# Mutations at an antibody interface with a Nitrosomonas zinc protease

An aspartate, held by hydrogen bonds from the antibody's heavy chain, marks this site on an ATP-dependent zinc protease from Nitrosomonas. The binder is an antibody Fv, numbered sequentially along each chain. All structures and binding changes described here are computational predictions rather than observations.

Target sequence: MNLFFKNKFFLCTFFLLAMEINAPAEALDGPSAALEQIDTHKKVISPEEYFWIEGQARFSARIDSGAKSTSIHAIDIEVEDAAESMMDNVGKQVSFTIMNEEGDTWSLSRRISSVTQVRNSQGVEYRYNVPLRLGWNNINKTVDVNLRDRSKMTYKLLIGRDWMNREVVIDLEQ

Starting heavy and light chains: VH: QVQLVQSGAEVKKPGESVKVSCKASGYNVEKYSLHWVRQAPGQGLEWMGWILLADGITQYNEKFKGRVTITADKSTSTAYMELSSLRSEDTAVYYCARDTRFNGYWGQGTTVTVSS VL: DIQMTQSPSSLSASVGDRVTITCKASQNSLIHRAWYQQKPGKAPKLLISSGGNLTSGVPSRFSGSGSGTDFTLTISSLQPEDFATYFCQQHYGSQWTFGQGTKVEIK

Backbone model:
Amino acid sequence: MNLFFKNKFFLCTFFLLAMEINAPAEALDGPSAALEQIDTHKKVISPEEYFWIEGQARFSARIDSGAKSTSIHAIDIEVEDAAESMMDNVGKQVSFTIMNEEGDTWSLSRRISSVTQVRNSQGVEYRYNVPLRLGWNNINKTVDVNLRDRSKMTYKLLIGRDWMNREVVIDLEQ
Amino acid sequence: QVQLVQSGAEVKKPGESVKVSCKASGYNVEKYSLHWVRQAPGQGLEWMGWILLADGITQYNEKFKGRVTITADKSTSTAYMELSSLRSEDTAVYYCARDTRFNGYWGQGTTVTVSS
Amino acid sequence: DIQMTQSPSSLSASVGDRVTITCKASQNSLIHRAWYQQKPGKAPKLLISSGGNLTSGVPSRFSGSGSGTDFTLTISSLQPEDFATYFCQQHYGSQWTFGQGTKVEIK
């Protein structure tokens, strides 16, 4: 008997649905109260924070407003039925292992959402992007994350503007 | 073609150490973990640990922590598993493996016999 | 630590029978469940990977199912070449855990 899925899903769904239905902004006759209720989602974030990947995997992250996209350290990257061209693998399953700064590992499989081209001093590098849910301070957001070798970097997770937009403001005084 | 080729059979006495090699070829060895698994006669598979050849990062099964050491030589694409303070219950076939979640690649196995 | 309990430990069946092997993990992991076949004197062979997909060259009579902590391997019509020991496996990150195995004997 699976009692935990019955209780949790019904209660969570019921609360969320009721909250959204009952909050028309113009009916409140108090725009600052309604705007404050809406605007309380933005939080102040430090340049360095812990993030949880898929609700389990804790990473020390660098928060980088100069980066468009989020990237994560991954090993054991393999595409099911891989074609030679990385672009031809969009939509295929990729398996990979993410590894945090402490050497802890988590294995995942996702469909490739896109391929990012990166130019550097060594030429052009291509990276697979996969959807991952990233959480900080009760904010959970799924973004397309670059899988790359960050073995030489202090931070194994870099949070870009794709996660930050509409969620946080960076406090650069830390 | 991905290949994992292991060193030959070993016979050891209790209290000695054994070092088994696994030479990897046919893929970019630096981007993939390499695992060690053993199987005692008539018994199941027992995971011992893994190494990432690129930087030597390892993780061990706690059962073997303190007795097992996994190392690599990147220049020869070879991993090593050393098991110290051998006992008769360490008699097993020792495998190296790379599991890509879509394909499994296993070495041929190395028989280690510990007897007095 | 994640533990895997596999049942039965052995079974005897006739060619053409449907065979079901079950595996239970001590806790739900995020990630990967697999099934291996091992014939005497050989290294284990991966049959079913994450998501229940058959590996290349594995006959369609093999299938995997299940979710959470419980999962099964089914052989829909047992063939003489299916005599082997079968192992379930779970990945937690790069840690591997195996079930104790199920020996399938053909009558």

That aspartate, target Asp76, bonds to heavy Lys31 and Ser33, while nearby target Glu78 forms a salt bridge with heavy Arg98. Both chains also meet the target strand running from Thr105 to Ser109. Each design is compared with the best so far, called the working design.

## Heavy L52Y and light L30I

Heavy Leu52 initially rests on target Ile75, and light Leu30 on target Glu54, Gln56 and Leu108. Mutating both is predicted to stabilize the complex, and the result becomes the working design. Tyr52 reaches target Met99 as well as Ile75, while Ile30 keeps Leu108 and Gln56, adding a backbone hydrogen bond to the latter. Broader hydrophobic coverage may help, although neither mutation can be credited separately.

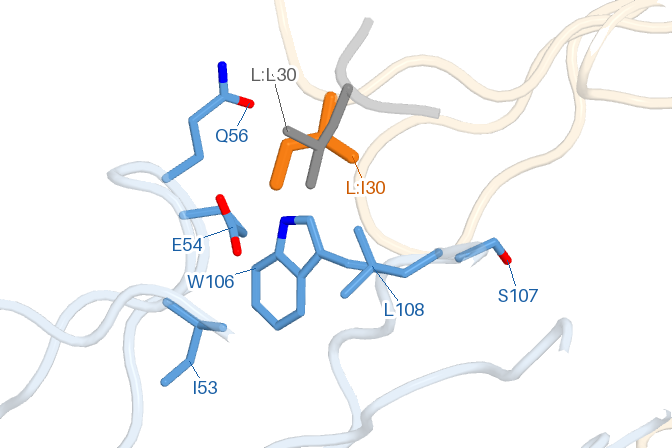
Light L30I near target Gln56 and Leu108, with the old side chain gray, the new one orange and target residues blue. Dashes in these pictures mark polar contacts in a single prediction; the text follows the consensus of the predictions, so the two can differ.

## Heavy R101Y and light H32G

Heavy Arg101 hydrogen-bonds to target Ser95, Thr97 and Ser107; light His32 lies against target Ser107 through Ser109 and bonds to the Leu108 backbone. Predicted affinity decreases sharply. Tyr101 finds bonds to target Ser107 and the Phe96 backbone, but Gly32 makes no persistent contact. Losing the light chain's hold here may outweigh what tyrosine offers.

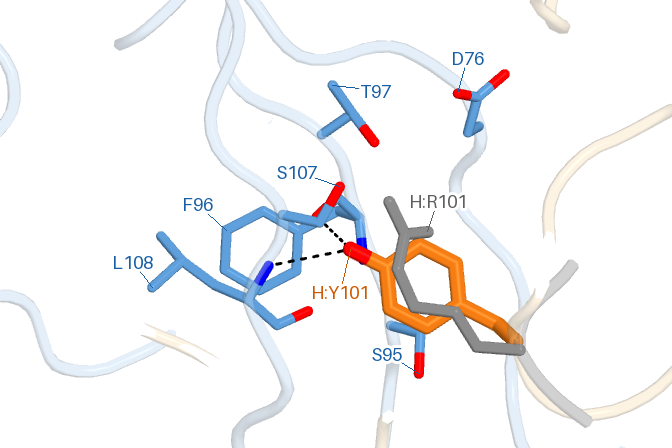
Heavy R101Y beside target Ser95, Phe96, Thr97 and Ser107.

## Heavy R101F and light H32S

Phenylalanine and serine replace the same arginine and histidine, which engage the target around Ser95 and Ser107. This design is inferior by the score. Phe101 contacts target Asp76, Ser95, Phe96 and Ser107 without hydrogen bonding, and Ser32 only grazes Ser107. Hydroxyl-rich strands are plausibly left short of polar partners.

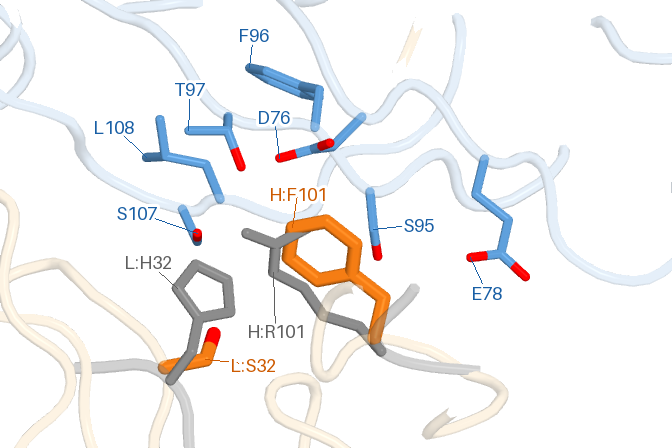
Heavy R101F and light H32S around target Ser95, Phe96 and Ser107.

## Heavy S33N and heavy R101H

Heavy Ser33 bonds to target Asp76 through both backbone and side chain, and Arg101 to target Ser95, Thr97 and Ser107. The pair is predicted to be strongly deleterious. No reliable binding geometry emerges, so new contacts cannot be assigned. Asparagine may fit poorly where a small hydroxyl meets the aspartate, but this design cannot apportion the loss.

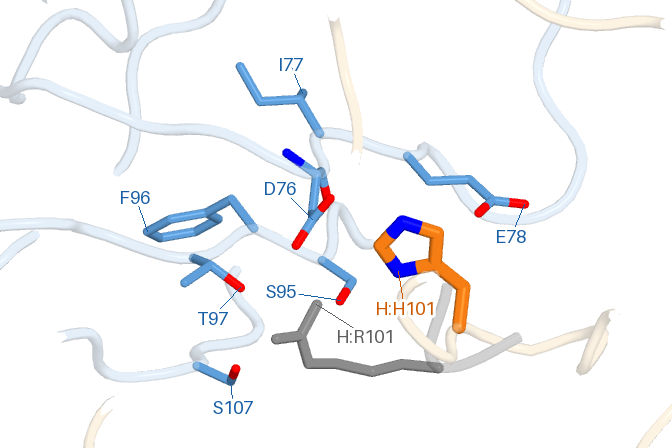
Heavy R101H, superimposed on the earlier pose, near target Ser95, Thr97 and Ser107.

## Light G93V and light S94Y

Light Gly93 skims target Thr105 and Trp106, and Ser94 sits against Thr105. Enlarging both is predicted to destabilize the complex. Val93 gains contact with target Asp104 and a backbone bond to Thr105, but Tyr94 scarcely engages, and light Asn53 loses its bond to target Glu80. The added bulk may shift the light chain unfavorably.

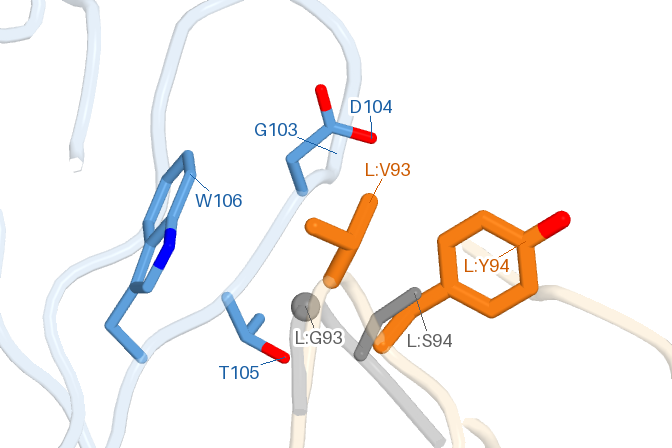
Light G93V and S94Y alongside target Asp104, Thr105 and Trp106.

## Light H91E

Light His91 makes only glancing contact with target Ser107. With glutamate in its place, predicted affinity decreases. The new carboxylate lies close to target Asp76, making repulsion between like charges the likely cause.

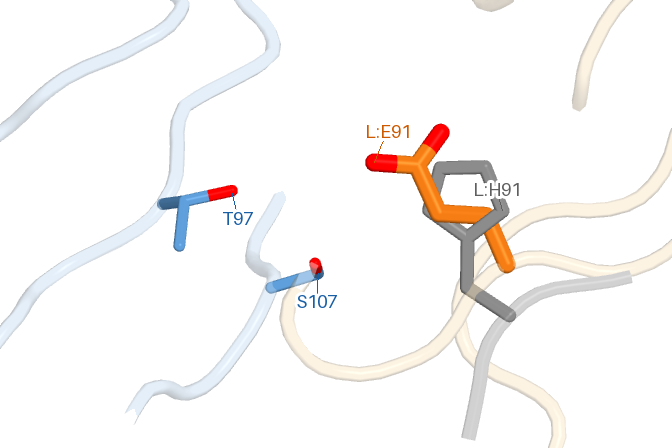
Light H91E near target Thr97 and Ser107, with the old binder superimposed on the new pose.

## Light H32W

Light His32, which covers target Ser107 through Ser109 and bonds to the Leu108 backbone, becomes tryptophan. The mutation is predicted to be neutral and is not retained. Trp32 lies against target Ser95 and Ser109, and its larger surface perhaps compensates for the lost hydrogen bond.

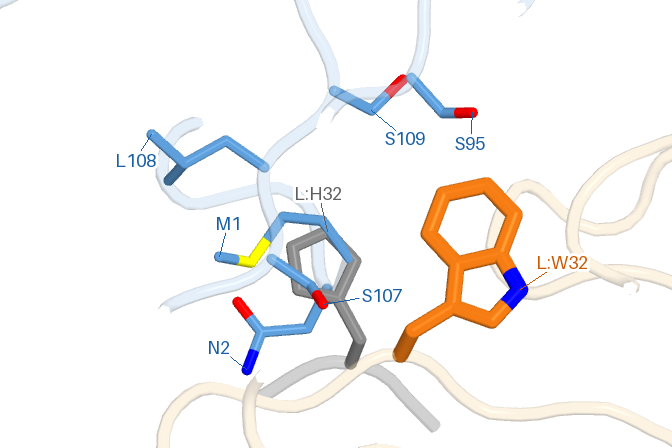
Light H32W next to target Ser95, Ser107, Leu108 and Ser109.

## Heavy Y52G

Heavy Tyr52 spans target Ile75 and Met99. Removing its side chain is predicted to destabilize the complex severely, and the antibody has no dependable placement. Because this mutation stands alone, it implicates position 52 directly: glycine probably leaves the hydrophobic patch uncovered and may also loosen the loop.

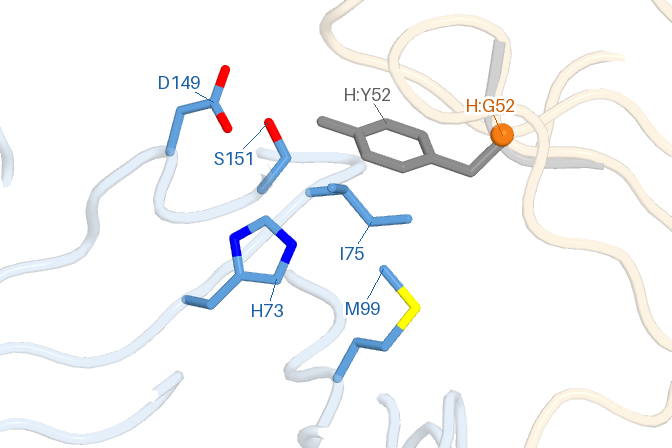
Heavy Y52G opposite target Ile75 and Met99.

## Heavy W50S and heavy T100R

Heavy Trp50 rests on target Met99 and Thr105, whereas Thr100 brushes target Glu78. The double mutant is far inferior by the score, and its pose is uncertain. Arginine might in principle pair with Glu78, but crowding there or loss of the broad indole ring could overwhelm any gain.

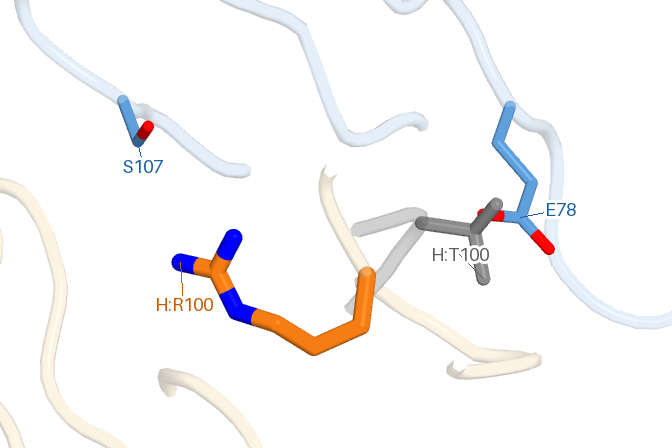
Heavy T100R with target Glu78 and Ser107.

## Heavy Y32D and heavy Y52S

Heavy Tyr32 contacts target Asp76 and bonds to the Ile77 backbone; Tyr52 covers target Ile75 and Met99. A large decrease in predicted affinity follows their replacement, with no trustworthy pose. Serine presumably shares glycine's shortcoming at position 52, while aspartate would bring negative charge to an acidic loop.

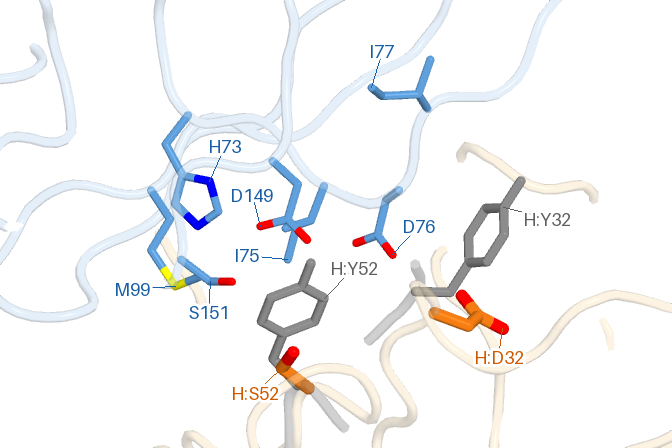
Heavy Y32D and Y52S, overlaid on the earlier pose, near target Ile75, Asp76, Ile77 and Met99.

## Heavy R101H and light I31S

Heavy Arg101 bonds to target Ser95, Thr97 and Ser107, while light Ile31 has no consistent partner in the working design. Together the mutations are predicted to be beneficial, and both are carried forward. His101 settles against target Ser95 and Ser109. Ser31 contacts target Trp106 and bonds to the Ser107 backbone, suggesting that a small polar residue suits this strand edge.

Elsewhere, heavy Tyr52 gains a bond to target Asp149, and heavy Gln59 to the target Glu102 backbone, although light Asn53 releases target Glu80. The gain may thus reflect a wider adjustment. Histidine is evidently acceptable at position 101, which casts suspicion on S33N in the earlier pairing.

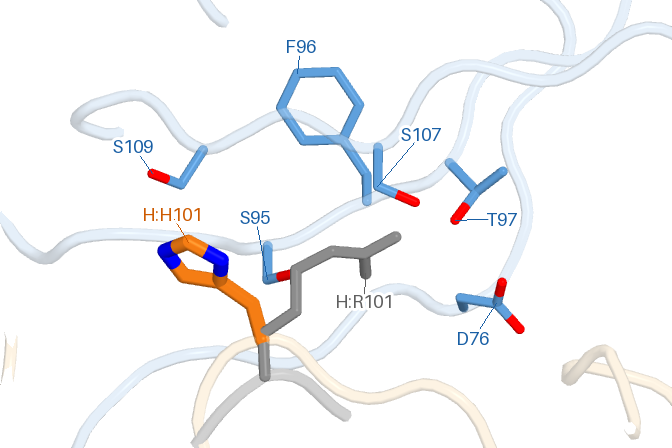
Heavy R101H facing target Ser95, Ser107 and Ser109.

## Heavy Y32F

Heavy Tyr32 lies on target Asp76 and bonds to the Ile77 backbone. Removing its hydroxyl is predicted to stabilize the complex, giving a new working design. Phe32 gives up the bond but fits along target Asp76, Ile77 and Glu78. Close seating of the ring appears to matter more than the hydroxyl.

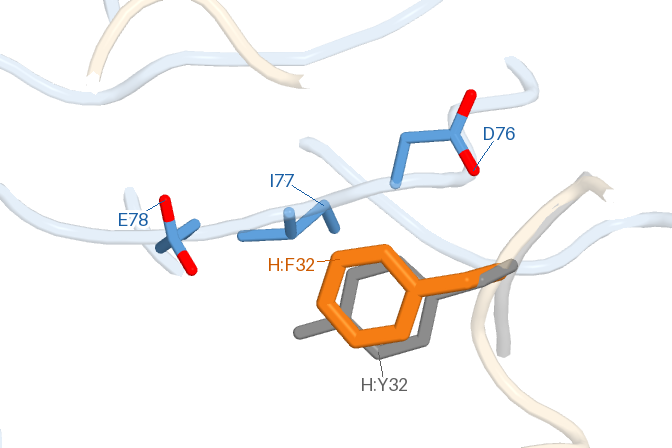
Heavy Y32F against target Asp76, Ile77 and Glu78.

## Heavy D55Y and light G93Q

Heavy Asp55 hydrogen-bonds to target Ser151, and light Gly93 lightly meets target Thr105 and Trp106. Predicted affinity is essentially unchanged, so the working design stands. Tyr55 trades its bond for packing on target Ser151 and Lys152; Gln93 contacts target Asp104 and Trp106 and forms a backbone bond with Thr105. These gains may be offset by losses, including heavy Ile57's contact with target Met99.

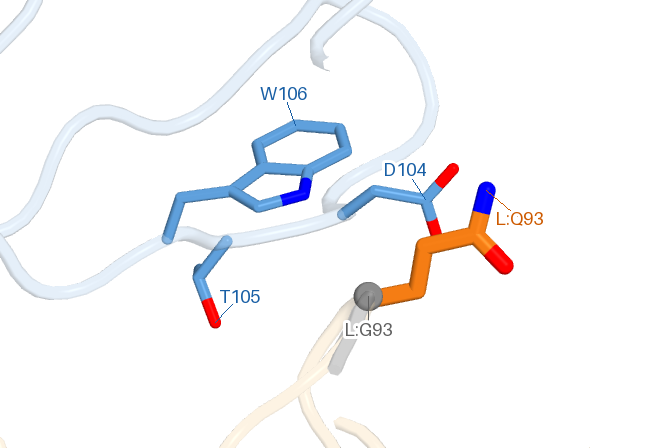
Light G93Q beside target Asp104, Thr105 and Trp106.

## Light H91N and light G93W

Light His91 now lies along target Thr105 through Ser107 and hydrogen-bonds to Thr105, while Gly93 remains marginal. The combination is predicted to be deleterious. Asn91 hardly reaches the strand, and although Trp93 meets target Trp106, light Ser31 loses that contact. Forfeiting the histidine's bonds is a plausible cause, but tryptophan's bulk may contribute.

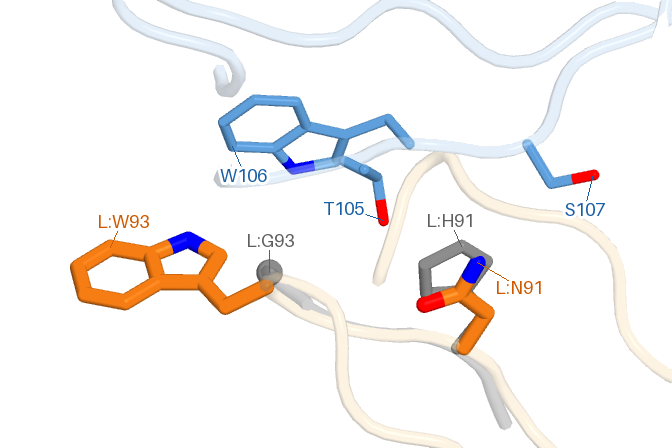
Light H91N and G93W along target Thr105, Trp106 and Ser107.

## Heavy Y52N and light S31N

Heavy Tyr52 contacts target Ile75 and bonds to Asp149; light Ser31 contacts target Trp106 and bonds to the Ser107 backbone. By the score, this design is markedly inferior. Asn31 largely preserves serine's interactions, whereas Asn52 has little contact with target Ile75 or Met99 and loses Asp149. The missing ring is the likelier cause, consistent with the other small residues tried there.

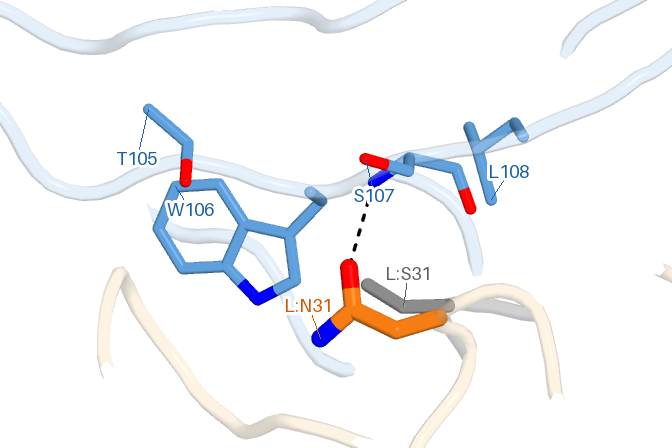
Light S31N near target Trp106 and Ser107.

## Heavy D55Y

Heavy Asp55, bonded to target Ser151, is here mutated alone. The change is predicted to be neutral and is not adopted. Tyr55 again lies against target Ser151 and Lys152, apparently an even exchange of bonding for packing. This suggests that light G93Q also had little net effect.

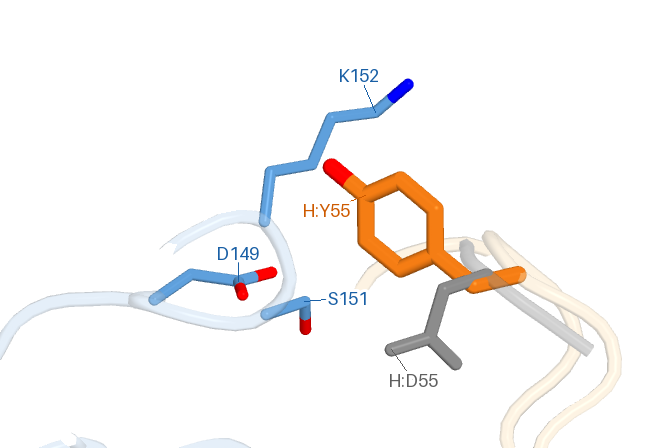
Heavy D55Y with target Asp149, Ser151 and Lys152.

## What the predictions favor

The best design carries heavy Y32F, L52Y and R101H with light L30I and I31S. It has a confidently modelled interface and far higher predicted affinity than the starting antibody.

Final heavy and light chains: VH: QVQLVQSGAEVKKPGESVKVSCKASGYNVEKFSLHWVRQAPGQGLEWMGWIYLADGITQYNEKFKGRVTITADKSTSTAYMELSSLRSEDTAVYYCARDTHFNGYWGQGTTVTVSS VL: DIQMTQSPSSLSASVGDRVTITCKASQNSISHRAWYQQKPGKAPKLLISSGGNLTSGVPSRFSGSGSGTDFTLTISSLQPEDFATYFCQQHYGSQWTFGQGTKVEIK

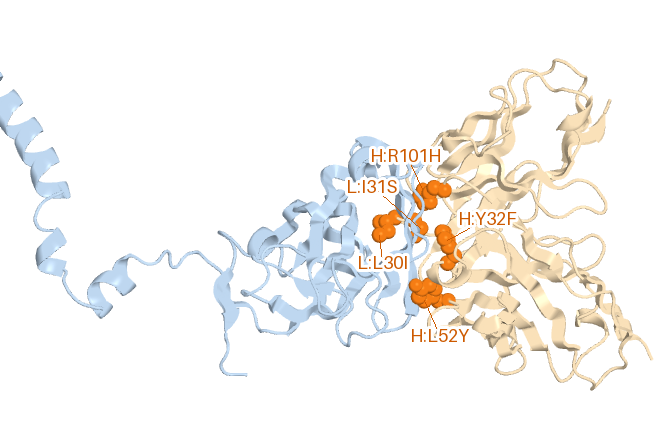
The final complex, with the target pale blue, the binder pale orange and the mutated side chains as orange spheres.

At the target's acidic Asp76–Glu80 stretch, the predictions favor phenylalanine over tyrosine at heavy 32, with heavy Ser33 and Arg98 retained as polar partners. The patch around target Ile75 and Met99 appears to need large side chains, supplied by heavy Trp50 and Tyr52; the evidence is most direct for position 52.

Along target Thr105–Ser109, the favored arrangement combines hydrogen-bonding residues, namely heavy His101 and light Ser31, His32 and His91, with light Ile30 covering the hydrophobic side chains. Tryptophan is tolerated at light 32, as is tyrosine at heavy 55, while enlarging light 93 brings no predicted benefit in the combinations tried. The predictions argue against negative charge near target Asp76, small residues at heavy 52 and, less certainly because they come from paired mutations, replacing heavy Ser33 or shrinking heavy Trp50, light His32 or light His91.